# Side-chain changes in a nanobody against a Bacteroidia diphthamide synthase domain-containing protein

Target sequence: MKAFVSWSSGKDCMHALYHFLKNPENQAVCLLNMSGEGNGQPHSHGISSAMIRKQAARLNIPLLQKTTSRGNYEKNMKEAIARLKSEGVDAGVFGDIYLQEHRTWIERVCGEAGVSAVFPLWDKSTSGLMEQFITERFKTIVVSVRKEKLPKSFLGRLIDNNFLTDIHTFPATDPCGENGEYHTFVFDGPLFVAPILFEKGDITEDDKHWFLDIK

Starting nanobody, numbered sequentially along the chain: QVQLVESGGGLVQAGGSLRLACIASGRTSSLYTMAWFRQAPGKEREFVAAISLSSGNTYYGESVKGRFTISRDNAKNTVYLQMNRLKPEDTAVYFCAAAVVVVRNPARALAYDFWGQGTQVTVSS

All structures and binding effects described here were computed, and none was measured.

## L110I

The L110I variant was predicted to bind the target better. In CDR3, leucine had rested against target R137, D188 and G189, with a backbone hydrogen bond to R137. Isoleucine kept all but the D188 contact. Its branch nearer the backbone may have suited this surface, although the contacts alone did not explain the gain. This candidate became the incumbent.

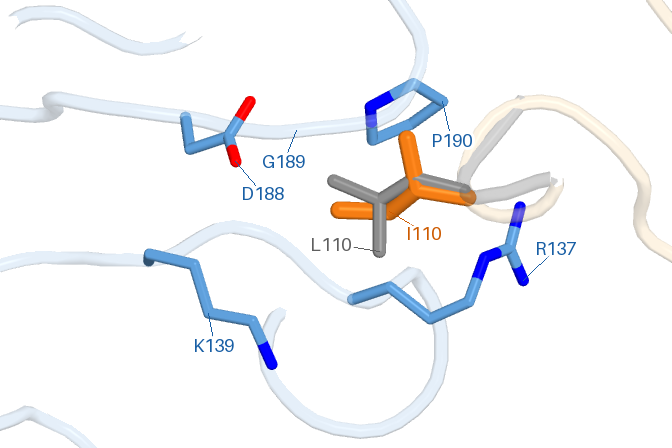
L110I near target R137, D188 and G189, with the old side chain gray, the new one orange and target residues blue. Here and below, any dashes link polar atoms that lie close in one sampled model; the text goes by what most predictions agree on, which may be fewer bonds.

## R108A+I110E

In the incumbent, R108A+I110E seemed highly unfavorable to predicted binding. CDR3 residue R108 had formed a salt bridge with target D188, hydrogen-bonded to the backbone of target F192 and leaned on target A194. The candidate could not be placed reliably. Alanine cannot make those polar bonds, and glutamate near the target's acidic D188 might be repelled, so either change could have been responsible. Neither was kept.

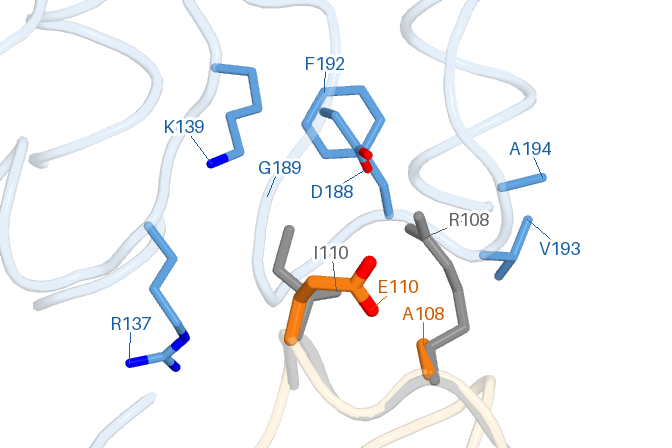
R108A+I110E laid onto the incumbent's pose, beside target R137, D188 and F192.

## V101I+A111V

For the modelled complex, V101I+A111V was a strongly affinity-reducing pair. In CDR3, V101 had nestled against Y18, L21 and K22 on a target helix, and isoleucine lost L21. Binder A111 had only grazed target R137 and P190, whereas valine pressed on P190. Binder Y112 gained a backbone hydrogen bond to target R137, while binder D113 lost its bond to target Y18. The added bulk may have shifted the loop. The incumbent stayed.

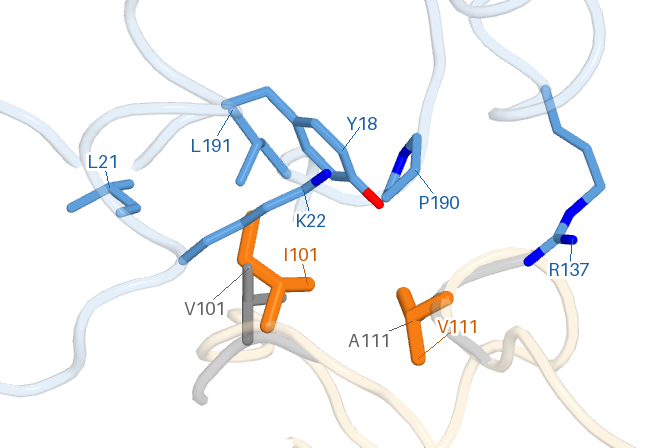
V101I+A111V with target Y18, L21, K22 and P190.

## V102Q+D113L

Predicted binding after V102Q+D113L was stronger. CDR3 position 102 made no lasting target contact before or after. At binder position 113, leucine traded aspartate's hydrogen bond to target Y18 and salt bridge with target R137 for packing against target T135 and E136. Elsewhere, binder Y32 gained packing and a hydrogen bond at target K22, while binder R104 left target I61. Neither change could be credited alone, and both entered the incumbent.

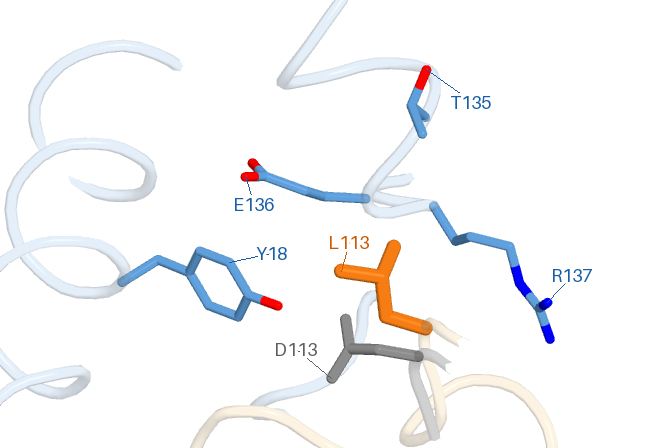
D113L among target Y18, T135, E136 and R137.

## N105D+L113Y

The N105D+L113Y variant was predicted to bind far worse. CDR3 residue N105 had lain against target V193 and hydrogen-bonded to its backbone. Aspartate scarcely reached it, perhaps because its side chain cannot donate a hydrogen bond. Binder Y113 kept target E136 but lost T135, and binder Y32 let go of target K22. With the losses spread this widely, the cause remained open. The candidate was dropped.

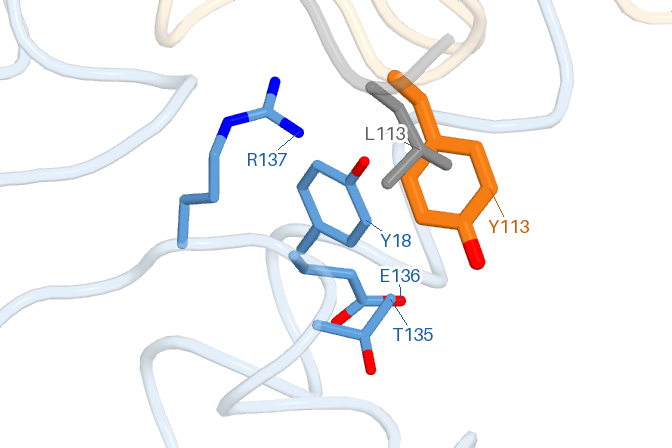
L113Y beside target T135 and E136.

## Y32N+R104P

Placed in the incumbent, Y32N+R104P appeared favorable to computed binding. In CDR1, asparagine preserved tyrosine's hydrogen bond to the target K22 backbone but gave up packing against K22 and P24. In CDR3, proline lost arginine's hydrogen bond to the target L59 backbone, kept target L191 and added V193. Its nonpolar ring plausibly suited those hydrophobic residues and may have stiffened the loop, though its effect was not isolated. Both changes were carried forward.

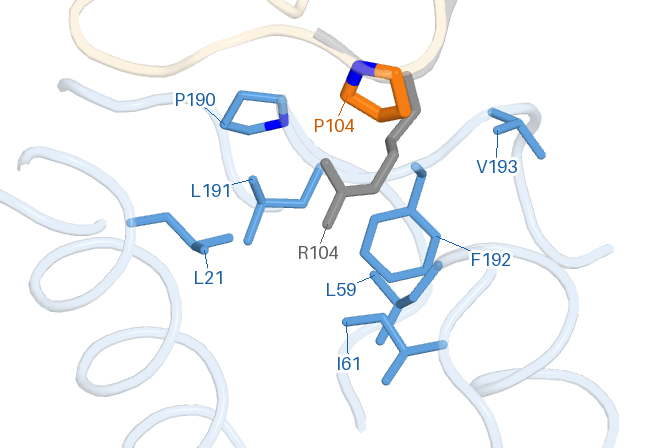
R104P with target L59, L191 and V193.

## R108D

In the modelled complex, R108D was a sharply affinity-reducing change. No dependable binding arrangement emerged. Aspartate replaced the positive partner of target D188 with a like charge and had no side-chain donor for the target F192 backbone. Because this change came alone, it showed that the predicted interface depended heavily on binder position 108. The arginine stayed.

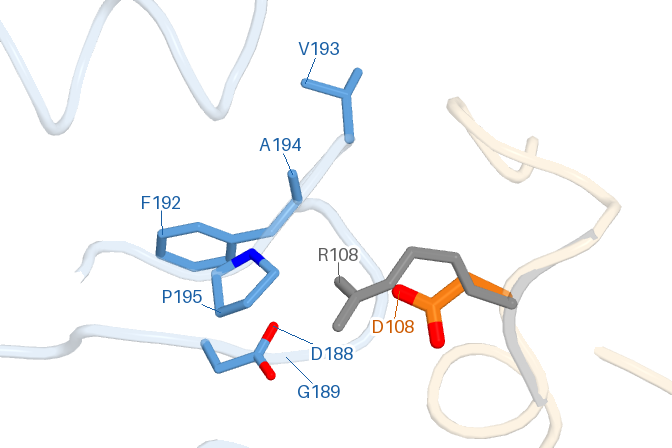
R108D laid onto the incumbent's pose, near target D188, F192 and A194.

## I110L+Y112E

Computed binding after I110L+Y112E was much weaker. In the incumbent, CDR3 residue I110 now lay across target R137, K139, D188 and G189, while binder Y112 only brushed R137. The candidate's placement was too uncertain to read new contacts. Restoring leucine undid an earlier gain, and exchanging an aromatic ring for a charge may have disturbed the loop's own structure. Both changes were discarded.

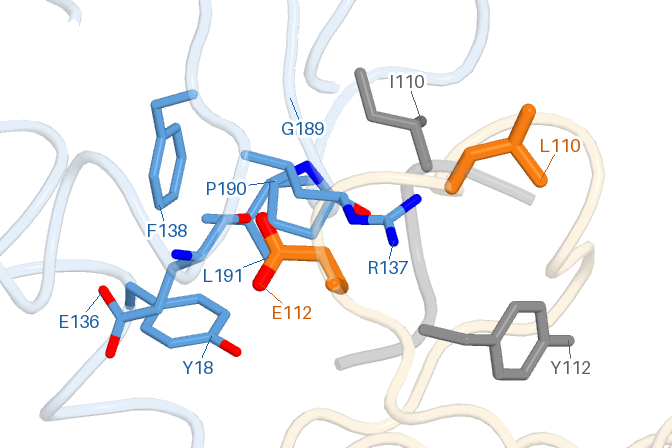
I110L+Y112E laid onto the incumbent's pose, by target R137, G189 and P190.

## N32R

The N32R variant was expected to bind about as well as the incumbent. Arginine retained the hydrogen bond from CDR1 to the target K22 backbone and added contact with target P24, without evident benefit. Tyrosine, asparagine and arginine had all made that bond, suggesting a position that accepts quite different shapes. The incumbent kept N32.

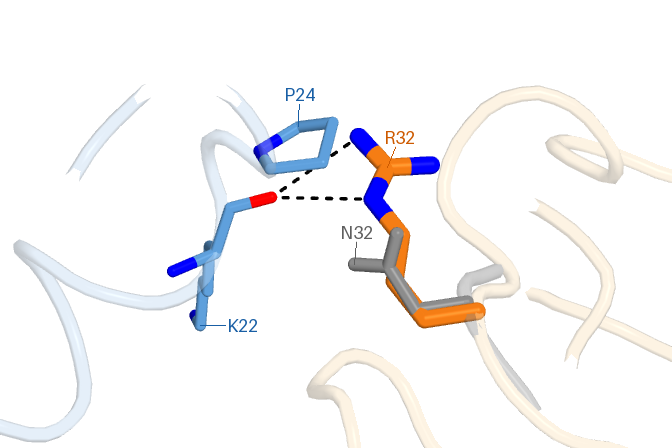
N32R next to target K22 and P24.

## R108K+A111P

R108K+A111P seemed very unfavorable to modelled binding, and the candidate had no trustworthy position on the target. Lysine kept the positive charge but lacked arginine's broad guanidinium group, which may have been needed to engage target D188 and F192 together. Proline, replacing an alanine that had only skimmed target P190, could also have distorted CDR3. Lysine's own effect therefore remained unknown, and the incumbent stood.

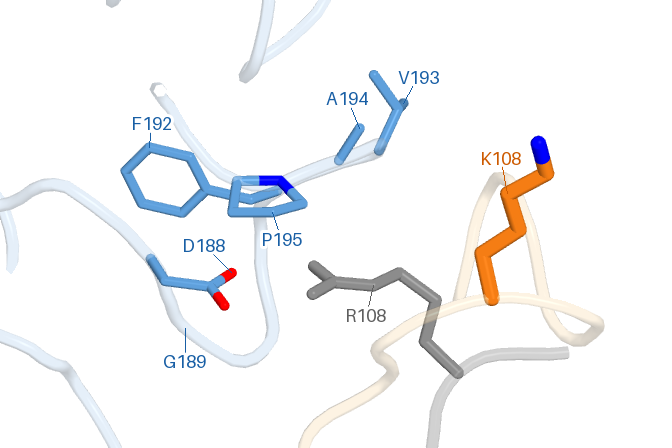
R108K laid onto the incumbent's pose, with target D188, F192 and A194.

## L113D

For the predicted complex, L113D was a roughly affinity-neutral change. Aspartate gave up leucine's contacts with target T135 and E136 and recovered the hydrogen bond to target Y18 and salt bridge with target R137. Binder I110 also regained its backbone bond to R137, and binder N32 reached target P24.

Polar bonding and nonpolar packing thus looked like comparable options here, a reason not to attribute the earlier V102Q+D113L gain to leucine alone. The incumbent retained L113.

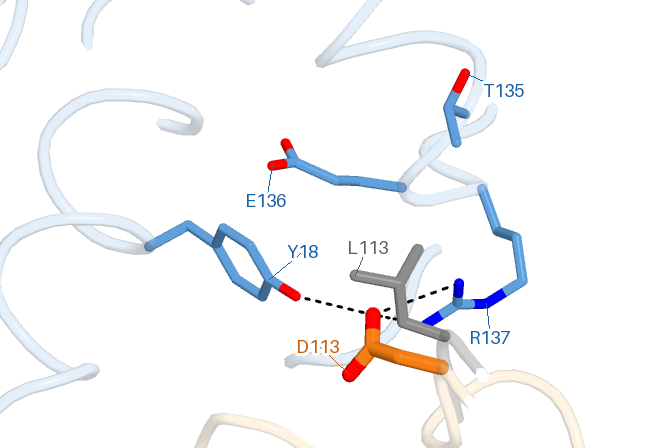
L113D among target Y18, T135, E136 and R137.

## V101F+A109D

Binding after V101F+A109D was predicted to be weaker. In CDR3, phenylalanine kept target Y18 and L21 and reached P190 and L191, but lost K22. Binder A109 had hardly met target R137, whereas aspartate formed a salt bridge and a backbone hydrogen bond with it. The cost of accommodating a large ring, or of stripping water from a charge, may have outweighed these additions. The pair was set aside.

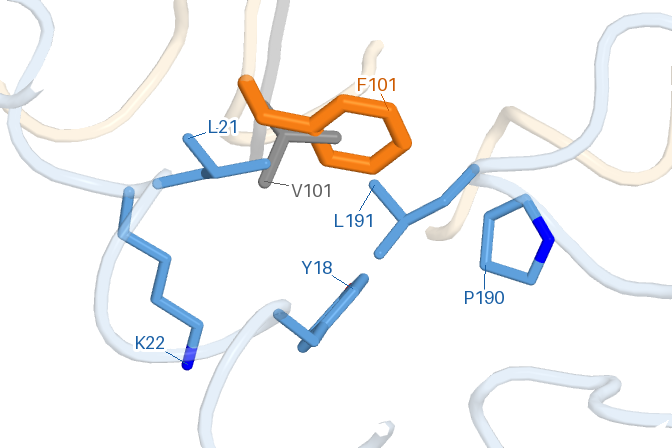
V101F with target Y18, L21, K22, P190 and L191.

## N105R+L113M

The N105R+L113M variant was computed to bind the target worse. In CDR3, arginine still touched target V193 but lost asparagine's hydrogen bond to its backbone, while methionine held target E136 without T135. A backbone bond from binder I110 to target R137 and contact between binder A111 and target P190 apparently did not compensate. The losses echoed those of N105D+L113Y, again without separating the two positions. The incumbent was unchanged.

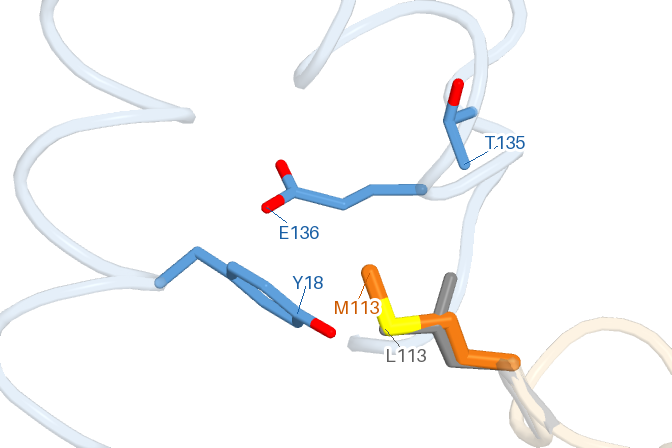
L113M near target Y18, T135 and E136.

## R108S

Introduced into the incumbent, R108S appeared severely unfavorable to predicted binding. Serine made no persistent target contact, so the links to target D188, F192 and A194 vanished. Binder P104 also slipped off target V193, although binder A111 settled against target P190. Since serine is uncharged, losing arginine's interactions seemed enough to do great harm even without charge repulsion. The change was rejected.

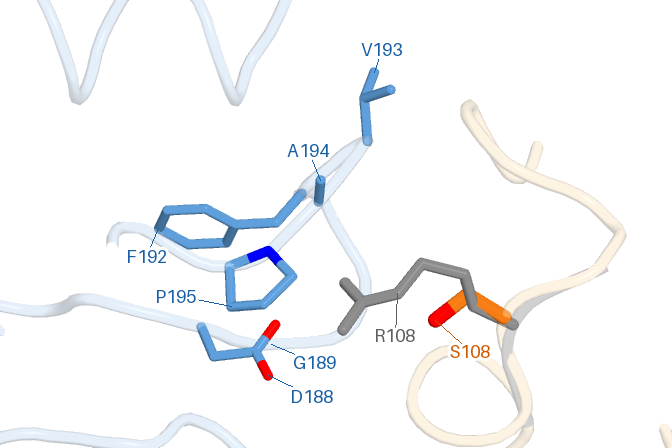
R108S beside target D188, F192 and A194.

## I110F

In the computed complex, I110F was an affinity-reducing change. Phenylalanine met the same target residues as isoleucine: R137, K139, D188 and G189. Binder V101 and A111 even gained contacts with target L191 and P190, respectively, so the contacts offered no clear explanation. Isoleucine had now outperformed both leucine and phenylalanine, suggesting that shape mattered beyond hydrophobicity. It remained in the incumbent.

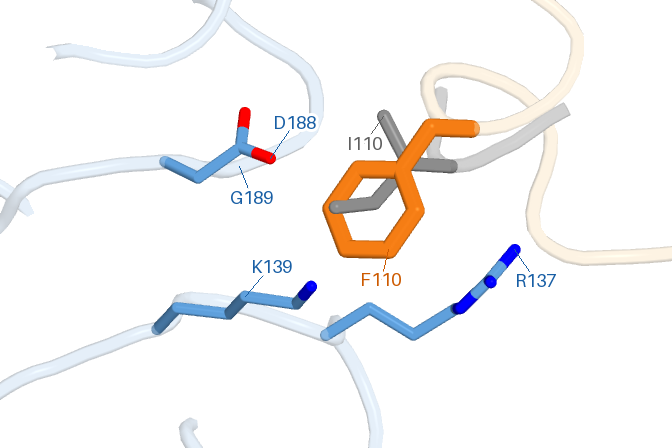
I110F against target R137, K139, D188 and G189.

## R108M+I110G

Modelled binding after R108M+I110G was far weaker, and the candidate could not be positioned with confidence. Methionine offered length but neither the charge to pair with target D188 nor a donor for the target F192 backbone. Glycine removed the side chain that had covered the neighboring patch and may have loosened CDR3. Neither change was adopted.

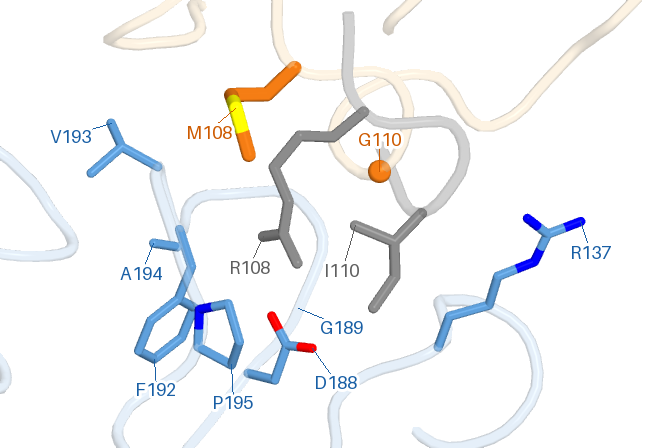
R108M+I110G laid onto the incumbent's pose, near target R137, D188 and F192.

## Y32N+V102Q+R104P+L110I+D113L

The best design overall combined these changes. It was predicted to bind far better than the starting nanobody, with a confidently modelled interface.

Final sequence: QVQLVESGGGLVQAGGSLRLACIASGRTSSLNTMAWFRQAPGKEREFVAAISLSSGNTYYGESVKGRFTISRDNAKNTVYLQMNRLKPEDTAVYFCAAAVVQVPNPARAIAYLFWGQGTQVTVSS

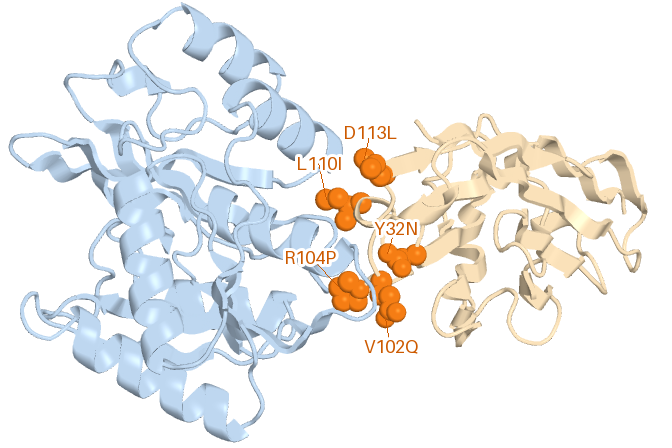
The whole final complex, with the target pale blue, the binder pale orange and side chains that differ from the start as orange spheres.

## What the predictions favored for this target

The predictions favored an interface carried mainly by CDR3, above all by an arginine at binder position 108 that joined target D188 and the F192 backbone. Every candidate lacking it fared far worse. Beside it, isoleucine was the preferred residue tried at 110, covering target R137, K139, D188 and G189.

Evidence from paired changes was less direct. It supported a compact valine at binder 101 against the target helix bearing Y18, L21 and K22, proline at 104 against target L191 and V193, and asparagine at 105 bonding to the V193 backbone. Binder V100 also lay on that helix, and CDR2 residue S54 touched target P24, but neither was varied. There was more freedom at binder 32, which accepted asparagine or arginine, and at 113, which accepted leucine or aspartate.

The predictions argued against replacing binder R108 or putting phenylalanine at 110. More tentatively, they disfavored enlarging binder V101 or A111, making Y112 acidic and giving up the N105 hydrogen bond. Extra contacts alone did not reliably improve predicted binding.